# Designing a minibinder for an ABM domain-containing protein

A phenylalanine on a strand is the landmark of this site on an ABM domain-containing protein from Lentisphaerota. The site also offers helices rich in leucine and isoleucine, along with several lysines.

Target sequence: MPTKKNLPPLLIIRGLFLLLTGKLTFQTKFKNKYVKVDDKTFTVFRKVLLNTIPSNLKDPKPKAILKIFFKFNRFSPATNKILSLIPIPLIVSQIGFISKTWLFSEETGVFCGLYEWETTEAAKNYIKSYVIKLMEKRSLPGSLKYKITKSPD

Starting minibinder, 89 residues: MSRLSLSSFFSLLSRPFSRNSPLASKLERVYEEESRNGDEATPKSVLKLMAAVVNYDDDDDDDVERRLVIVAWFFFFFFLFPDFFDLDR

The two are predicted to dock like this:
């Protein structure tokens, strides 16, 4: 059974390895585009995709969609967009990670993370991870809400 | 042991912009403003350099985003790591 002290450093190293070896695609073409999530409008400020082995057209797999909504408890939205770079190696190294879109609503001040996971179990394991515990600590109490749904396909 | 300078963070962010790009010009202006009182890297000054890149529209270059993550981790290790592990002297 791995100790909690050893898991985050290994995930960071794996995430940095993925970054340095070109396994992450930053889809900058979506930057500043408007997207509706649960009938609310958000602006995209980052999107990251883990490059996969070229997919077989005959092998689509169901994906779990995770939506997380929250407000930060300190710092401006601009500063928090910068600070959100730090957890990227931890996020992208999670087992079953496919993609994350970072979203912000100027109207409400709400941040949204829109994730794709290989399985519902991967999304549930992420919700229990250190990344989410840190996000809760940095969130206004009671503001962090999430939902997991299965993507049709 | 030498301390990291603001020019080191500027160089990490600006290396792929050896042309007269609008992003390179913006980053240089921010660096000149932040280095007026010396070249020491502070949390505030490094965050301003990073903001110039993060807030730039129409940047499709994956290398820029990868460098931002790397710089963010240097920022974490240089400014946050000593306080995080109580290594203050």
């Amino acid at each position: 059974m791995p100790t909690k002290k050893n898991l985050p450093p290994l995930l960071i190293i794996r995430g940095l390895f993925l970054l340095l070896t070109g396994k992450l695609t930053f889809q900058t073409k979506f930057k500043n585009k408007y997207v509706k999530v649960d009938d609310k409008t958000f602006t995209v400020f980052r999107k990251v995709l883990l490059n996969t082995i070229p997919s077989n057209l005959k092998d689509p797999k169901p994906k779990a969609i995770l939506k997380i909504f929250f407000k930060f408890n300190r710092f401006s939205p601009a500063t928090n967009k910068i600070l959100s770079l730090i957890p990227i190696p931890l996020i992208v190294s999670q087992i079953g990670f496919i993609s994350k879109t970072w979203l912000f609503s100027e109207e409400t001040g709400v941040f949204c993370g829109l994730y794709e996971w290989e399985t519902t179990e991967a999304a549930k394991n992420y919700i229990k991870s250190y990344v989410i515990k840190l996000m809760e600590k940095r969130s206004l109490p009671g503001s962090l809400k999430y939902k997991i749904t299965k993507s049709p396909d | 042991m030498s301390r990291l300078s603001l020019s080191s963070f500027f160089s990490l962010l600006s290396r792929p912009f050896s042309r007269n790009s609008p992003l390179a010009s913006k980053l240089e202006r921010v660096y000149e403003e932040e280095s007026r009182n010396g070249d020491e890297a502070t949390p505030k000054s490094v965050l301003k350099l990073m903001a110039a890149v993060v807030n730039y529209d129409d940047d499709d270059d994956d290398d820029v985003e990868r460098r931002l993550v790397i710089v963010a981790w240097f920022f974490f290790f240089f400014f946050l790591f000593p306080d995080f592990f109580d290594l203050d002297r």

Every structure and effect described here is computed by prediction rather than measured. Each variant carries two binder mutations and is compared with the running best, initially the starting design.

## 1. Val53→Leu and Glu65→Arg

Consider Val53→Leu with Glu65→Arg. Relative to the running best, predicted affinity is sharply lowered. In the starting binder, Val53 on helix 3 only grazes the target's Lys31, while Glu65 on helix 4 rests against the target's Phe26 and Thr28. The variant has no reliable placement. A positive charge near Lys31 may be unwelcome, though the leucine could also contribute.

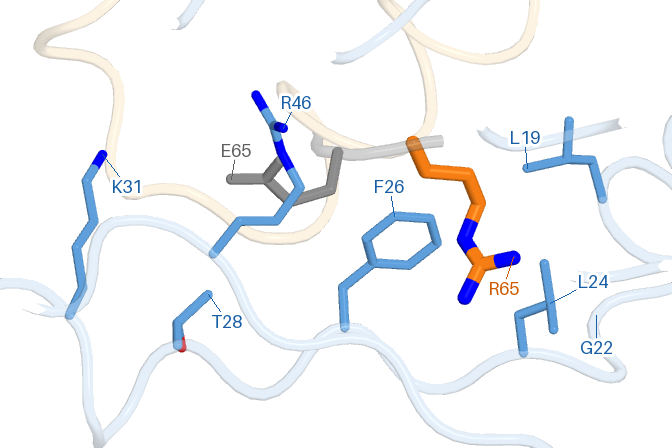
Glu65→Arg, with the old side chain in gray, the new one in orange, and target residues including Phe26, Thr28 and Lys31 in blue. Here and below, any dashes link polar atoms that lie close in one sampled model; the text follows the consensus of the predictions, so the two can differ.

## 2. Leu47→Phe and Val53→Asn

The Leu47→Phe and Val53→Asn mutations compromise predicted affinity. Leu47, on helix 3, ordinarily lies against the target's Ile82. A rigid ring may fit there less comfortably, and asparagine tends to favor helices only weakly. The new pose is too uncertain to test either idea.

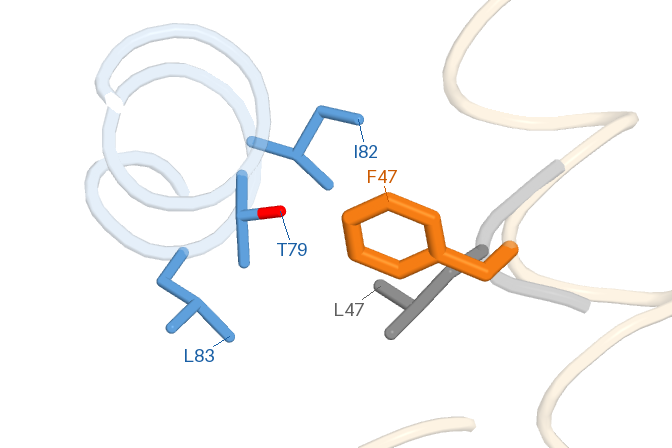
Leu47→Phe beside the target's Thr79, Ile82 and Leu83.

## 3. Met50→Phe and Leu68→Pro

The binder with Met50→Phe and Leu68→Pro is predicted to underperform the running best badly. Met50 on helix 3 normally covers the target's Ile82, and Leu68 on helix 4 meets the target's Leu85. No dependable pose emerges. Proline lacks the backbone NH that a helix needs, so distortion of helix 4 is plausible, perhaps compounded by the bulkier phenylalanine.

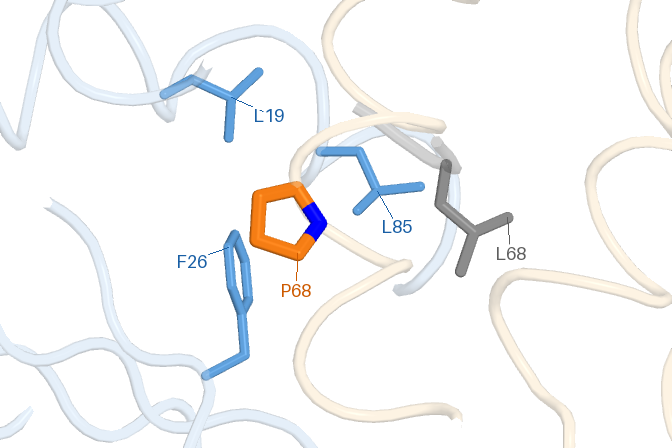
Leu68→Pro laid onto the earlier pose, with the target's Leu19, Phe26 and Leu85.

## 4. Asp61→Asn and Leu68→Phe

Consider Asp61→Asn with Leu68→Phe. Predicted affinity falls steeply, and the binder's position becomes uncertain. Asp61 is a loop residue with no lasting target contact, which makes crowding between the binder's Phe68 and the target's Leu85 a tempting explanation. Removing the loop's charge could still matter indirectly.

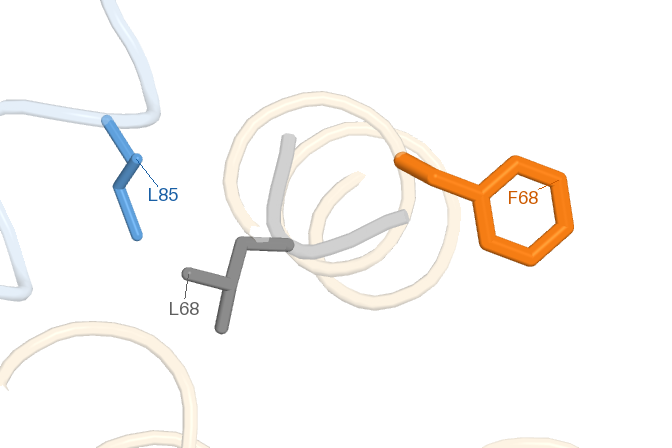
Leu68→Phe laid onto the earlier pose, next to the target's Leu85.

## 5. Glu65→His and Leu68→Ser

The Glu65→His and Leu68→Ser mutations severely compromise predicted affinity. Both alter helix 4, at residues that lie against the target's Phe26, Thr28 and Leu85. Histidine removes a negative charge, and serine offers a polar hydroxyl to a hydrocarbon neighbor. Either might be costly, but the complex cannot be modelled with confidence.

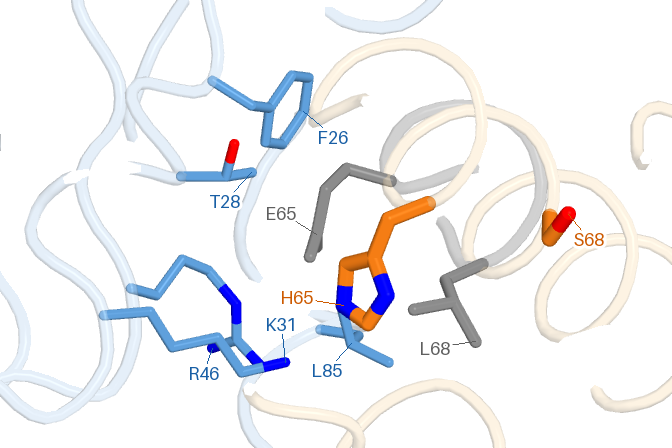
Glu65→His and Leu68→Ser laid onto the earlier pose, with the target's Phe26, Thr28, Lys31, Arg46 and Leu85.

## 6. Val54→Trp and Ala72→Met

The binder with Val54→Trp and Ala72→Met underperforms the running best in the prediction. On helix 3, Trp54 keeps valine's contact with the target's Ile82 and reaches Lys81, but loses the backbone hydrogen bond to Lys31. On helix 4, Met72 extends alanine's contact from the target's Leu85 to Ile86.

The pose shifts. The binder's Glu65 trades the target's Thr28 for Leu85 and a salt bridge with Arg46. Meanwhile, the binder's Val69 leaves the target's Phe26, and Tyr56 loses its backbone bond to the target's Lys31. The added bulk seems to buy new contacts by displacing established ones.

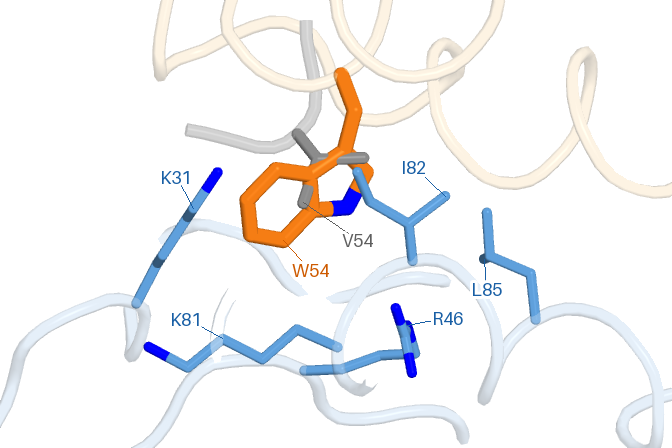
Val54→Trp among the target's Lys31, Lys81, Ile82 and Leu85.

## 7. Met50→Trp and Arg66→His

Consider Met50→Trp with Arg66→His. Predicted affinity is greatly lowered, with no trustworthy pose. Arg66 on helix 4 ordinarily lies along the target's Leu19 and hydrogen-bonds to the backbone of Leu24. Histidine may be too short to do both, while tryptophan may be too large for methionine's place against the target's Ile82.

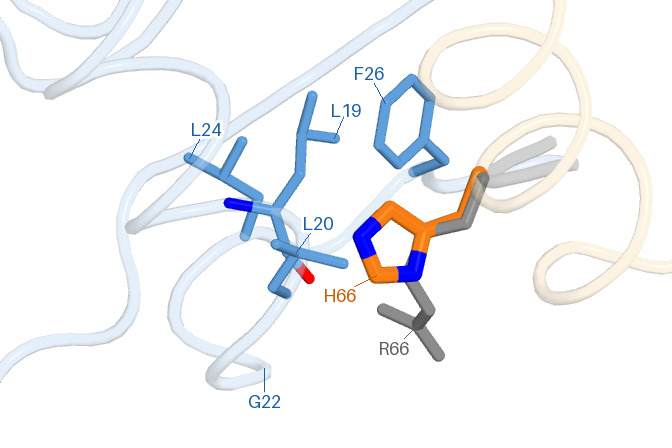
Arg66→His near the target's Leu19, Leu24 and Phe26.

## 8. Met50→Leu and Leu68→Ala

The Met50→Leu and Leu68→Ala mutations strongly boost predicted affinity, and both are carried forward in the new running best. Leu50 still meets the target's Ile82, and Ala68 still meets the target's Leu85. Nearby, the binder's Ala51 gains contact with Ile82, and its Val54 gains the target's Lys81 and Leu85.

More compact, helix-friendly side chains may let helix 3 settle closer. Small size alone is not an established explanation, since serine at 68 belongs to a poorly rated pair, and neither mutation here is tested separately.

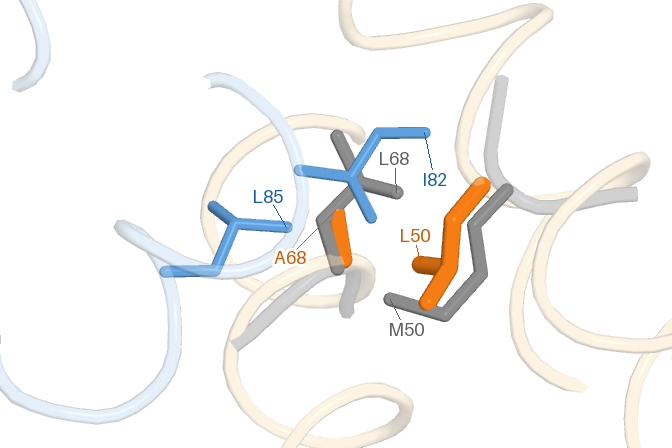
Met50→Leu and Leu68→Ala with the target's Ile82 and Leu85.

## 9. Ala68→Gly and Phe76→Glu

The binder with Ala68→Gly and Phe76→Glu is predicted to fall far short of the running best, and its placement is unresolved. Glycine removes the methyl group facing the target's Leu85 and may loosen helix 4. Further along that helix, glutamate puts a charge where phenylalanine touches the target's Ile86, probably a poor exchange on a hydrophobic surface.

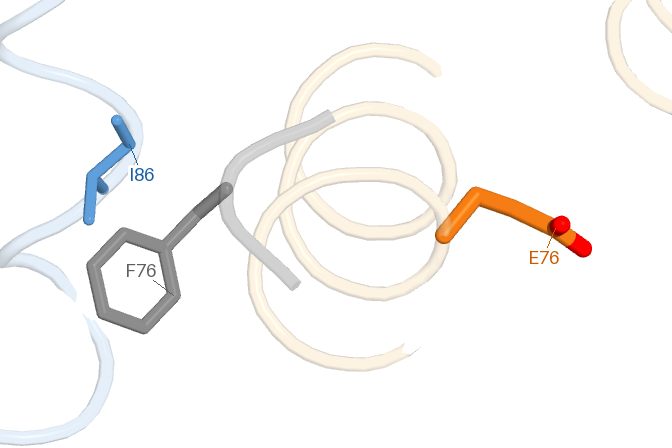
Phe76→Glu laid onto the earlier pose, beside the target's Ile86.

## 10. Leu50→Trp and Ala68→Gln

Consider Leu50→Trp with Ala68→Gln. Predicted affinity drops sharply, and no convincing pose forms. Both mutations enlarge side chains facing the target's Ile82 and Leu85, and glutamine adds polarity. Every variant with an aromatic residue at binder position 50 fares poorly, which suggests limited room, although each also carries another mutation.

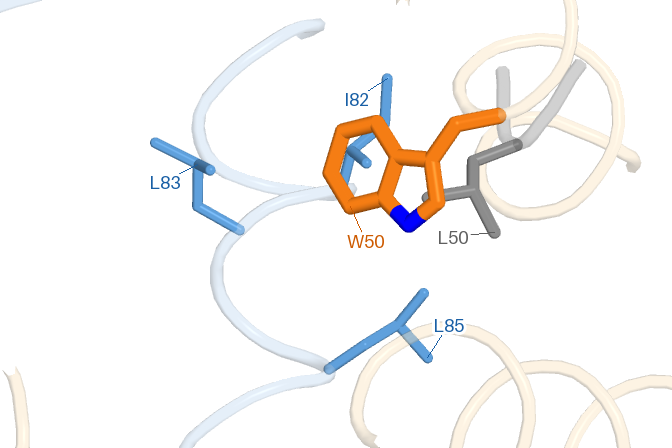
Leu50→Trp laid onto the earlier pose, with the target's Ile82, Leu83 and Leu85.

## 11. Val54→Ile and Asp62→Val

The Val54→Ile and Asp62→Val mutations heavily compromise predicted affinity. Ile54 keeps the target's Ile82 and Leu85, loses Lys81, and makes a backbone hydrogen bond to Lys31. At the start of helix 4, Asp62 lies against the target's Phe26 and hydrogen-bonds to its backbone. Valine's side chain cannot make that bond and merely brushes Phe26 and Thr28.

The binder's Asp60 also loses its backbone bond to the target's Thr28 and its salt bridge with Lys31, while the binder's Ile70 leaves the target's Leu20. A loosened polar attachment could explain the decline, though Ile54 may share responsibility.

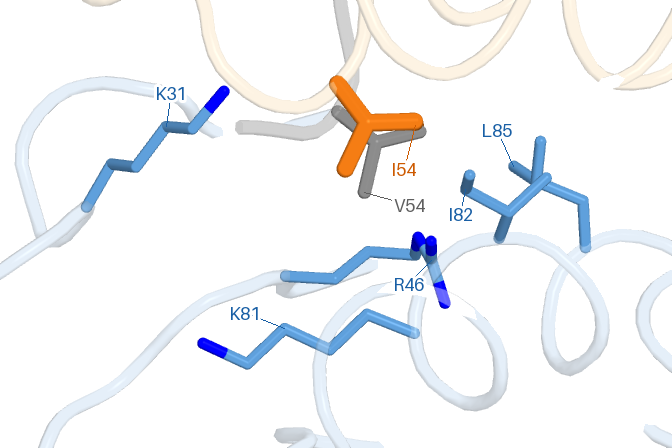
Val54→Ile among the target's Lys31, Lys81, Ile82 and Leu85.

## 12. Ala51→Phe and Asp88→Ala

The binder with Ala51→Phe and Asp88→Ala is predicted to underperform the running best. On helix 3, Phe51 keeps the target's Ile82 and adds Ala78. In the binder's tail, Ala88 gives up aspartate's salt bridge with the target's Lys137 and has no persistent contact. The lost charge pair may outweigh the extra packing, or the ring itself may fit awkwardly.

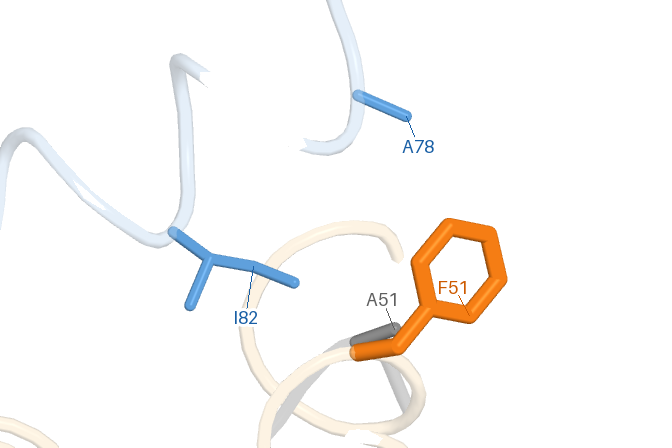
Ala51→Phe beside the target's Ala78 and Ile82.

## 13. Arg66→Lys and Phe76→Ala

Consider Arg66→Lys with Phe76→Ala. Predicted affinity is raised, and this variant becomes the running best with both mutations retained. Like arginine, Lys66 is long and positively charged, and it preserves the packing against the target's Leu19 and Phe26 and the bond to the Leu24 backbone. Ala76 still touches the target's Ile86.

The binder's Phe84 now reaches Ile86 too, perhaps using space vacated by the ring. Its Asp57 gains a hydrogen bond to the target's Asn32, and its Asp83 a backbone bond to the target's Lys137. In exchange, the binder's Asp59, Asp60 and Ile70 lose interactions with the target's Thr28, Lys31 and Leu20, respectively. Neither mutation can be credited alone.

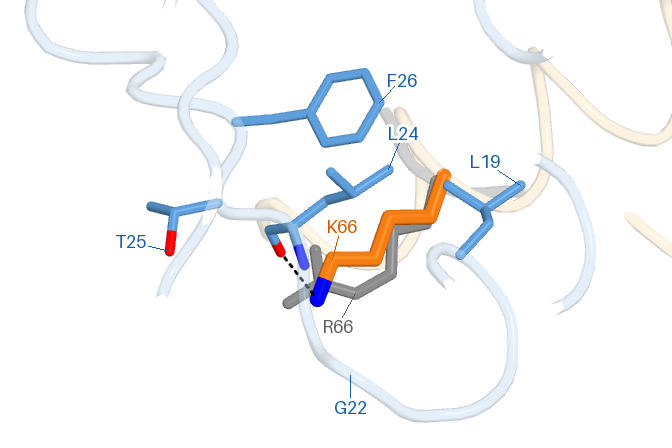
Arg66→Lys with the target's Leu19, Leu24 and Phe26.

## 14. Tyr56→Asp and Phe81→Leu

The Tyr56→Asp and Phe81→Leu mutations greatly compromise predicted affinity, leaving the pose in doubt. Both residues sit in loops. Tyr56 bonds to the target's Lys31 through its backbone, which aspartate could also do, and Phe81 has no stable target contact. These contacts do not explain the result.

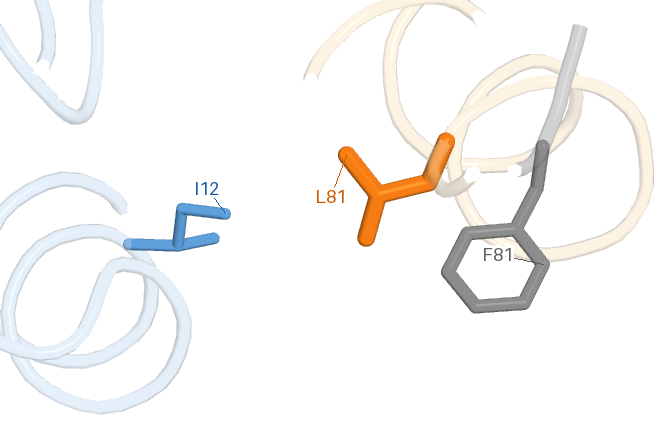
Phe81→Leu near the target's Ile12.

## 15. Tyr56→Asp and Trp73→Leu

The binder with Tyr56→Asp and Trp73→Leu is predicted to trail the running best by a wide margin, and it adopts a different pose. Asp56 loses the backbone bond to the target's Lys31 and only skims Thr28. On helix 4, Trp73 spans the target's Ile12 and Pro89, whereas Leu73 finds no regular partner. Leucine may be too small for that span, but Asp56 appears in two poor variants and is also suspect.

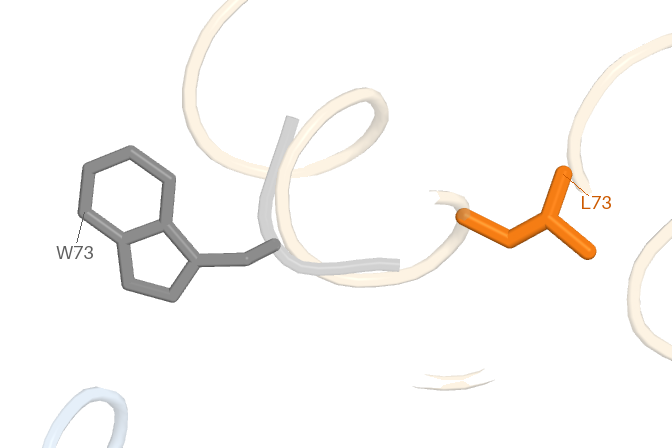
Trp73→Leu, with the old binder laid onto the new pose and no target residue close enough to draw.

## What this target wants from a binder

The best design overall is variant 13, which carries Met50→Leu, Arg66→Lys, Leu68→Ala and Phe76→Ala. Its interface is modelled confidently, and its predicted affinity is far above that of the start.

Final sequence: MSRLSLSSFFSLLSRPFSRNSPLASKLERVYEEESRNGDEATPKSVLKLLAAVVNYDDDDDDDVEKRAVIVAWFFAFFFLFPDFFDLDR

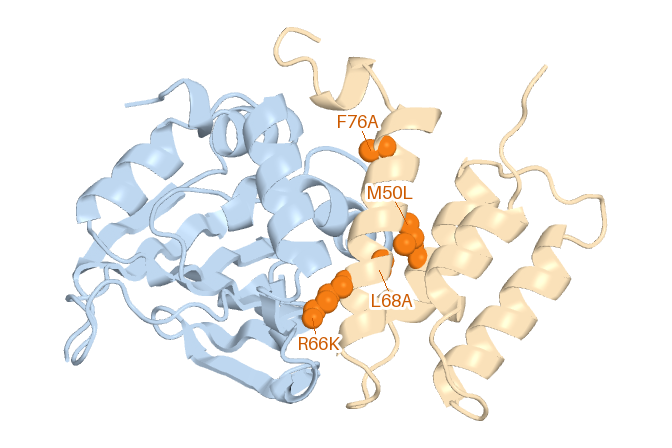
The final complex, with the target in pale blue, the binder in pale orange, and side chains that differ from the start as orange spheres.

The predictions favor compact aliphatic side chains against the target's Ile82, Leu85 and Ile86: the binder's Leu47, Leu50, Ala51, Val54, Ala72 and Ala76. Alanine is also favored at 68, although it makes no steady contact in the final model. Elsewhere on helix 4, the binder's Val69 covers the target's Leu19, Phe26, Ile88 and Pro89, and the broad ring of Trp73 meets the target's Ile12 and Pro89.

Around the target's Phe26, the predictions favor acidic residues at binder positions 62 and 65, the latter pairing with the target's Lys31, and a long hydrogen-bond donor at 66. The binder's backbone at 53, 54 and 56 also holds Lys31. In the tail, the binder's Phe84, Phe85 and Leu87 supply hydrophobic packing, while its backbone bonds to the target's Tyr130 and Lys137.

Since all mutations come in pairs, the cautions are tentative. The predictions disfavor extra bulk on helix 3, polar or helix-destabilizing residues facing the target's Leu85 and Ile86, removal of the binder's acidic contacts, and replacement of its Tyr56 or Trp73.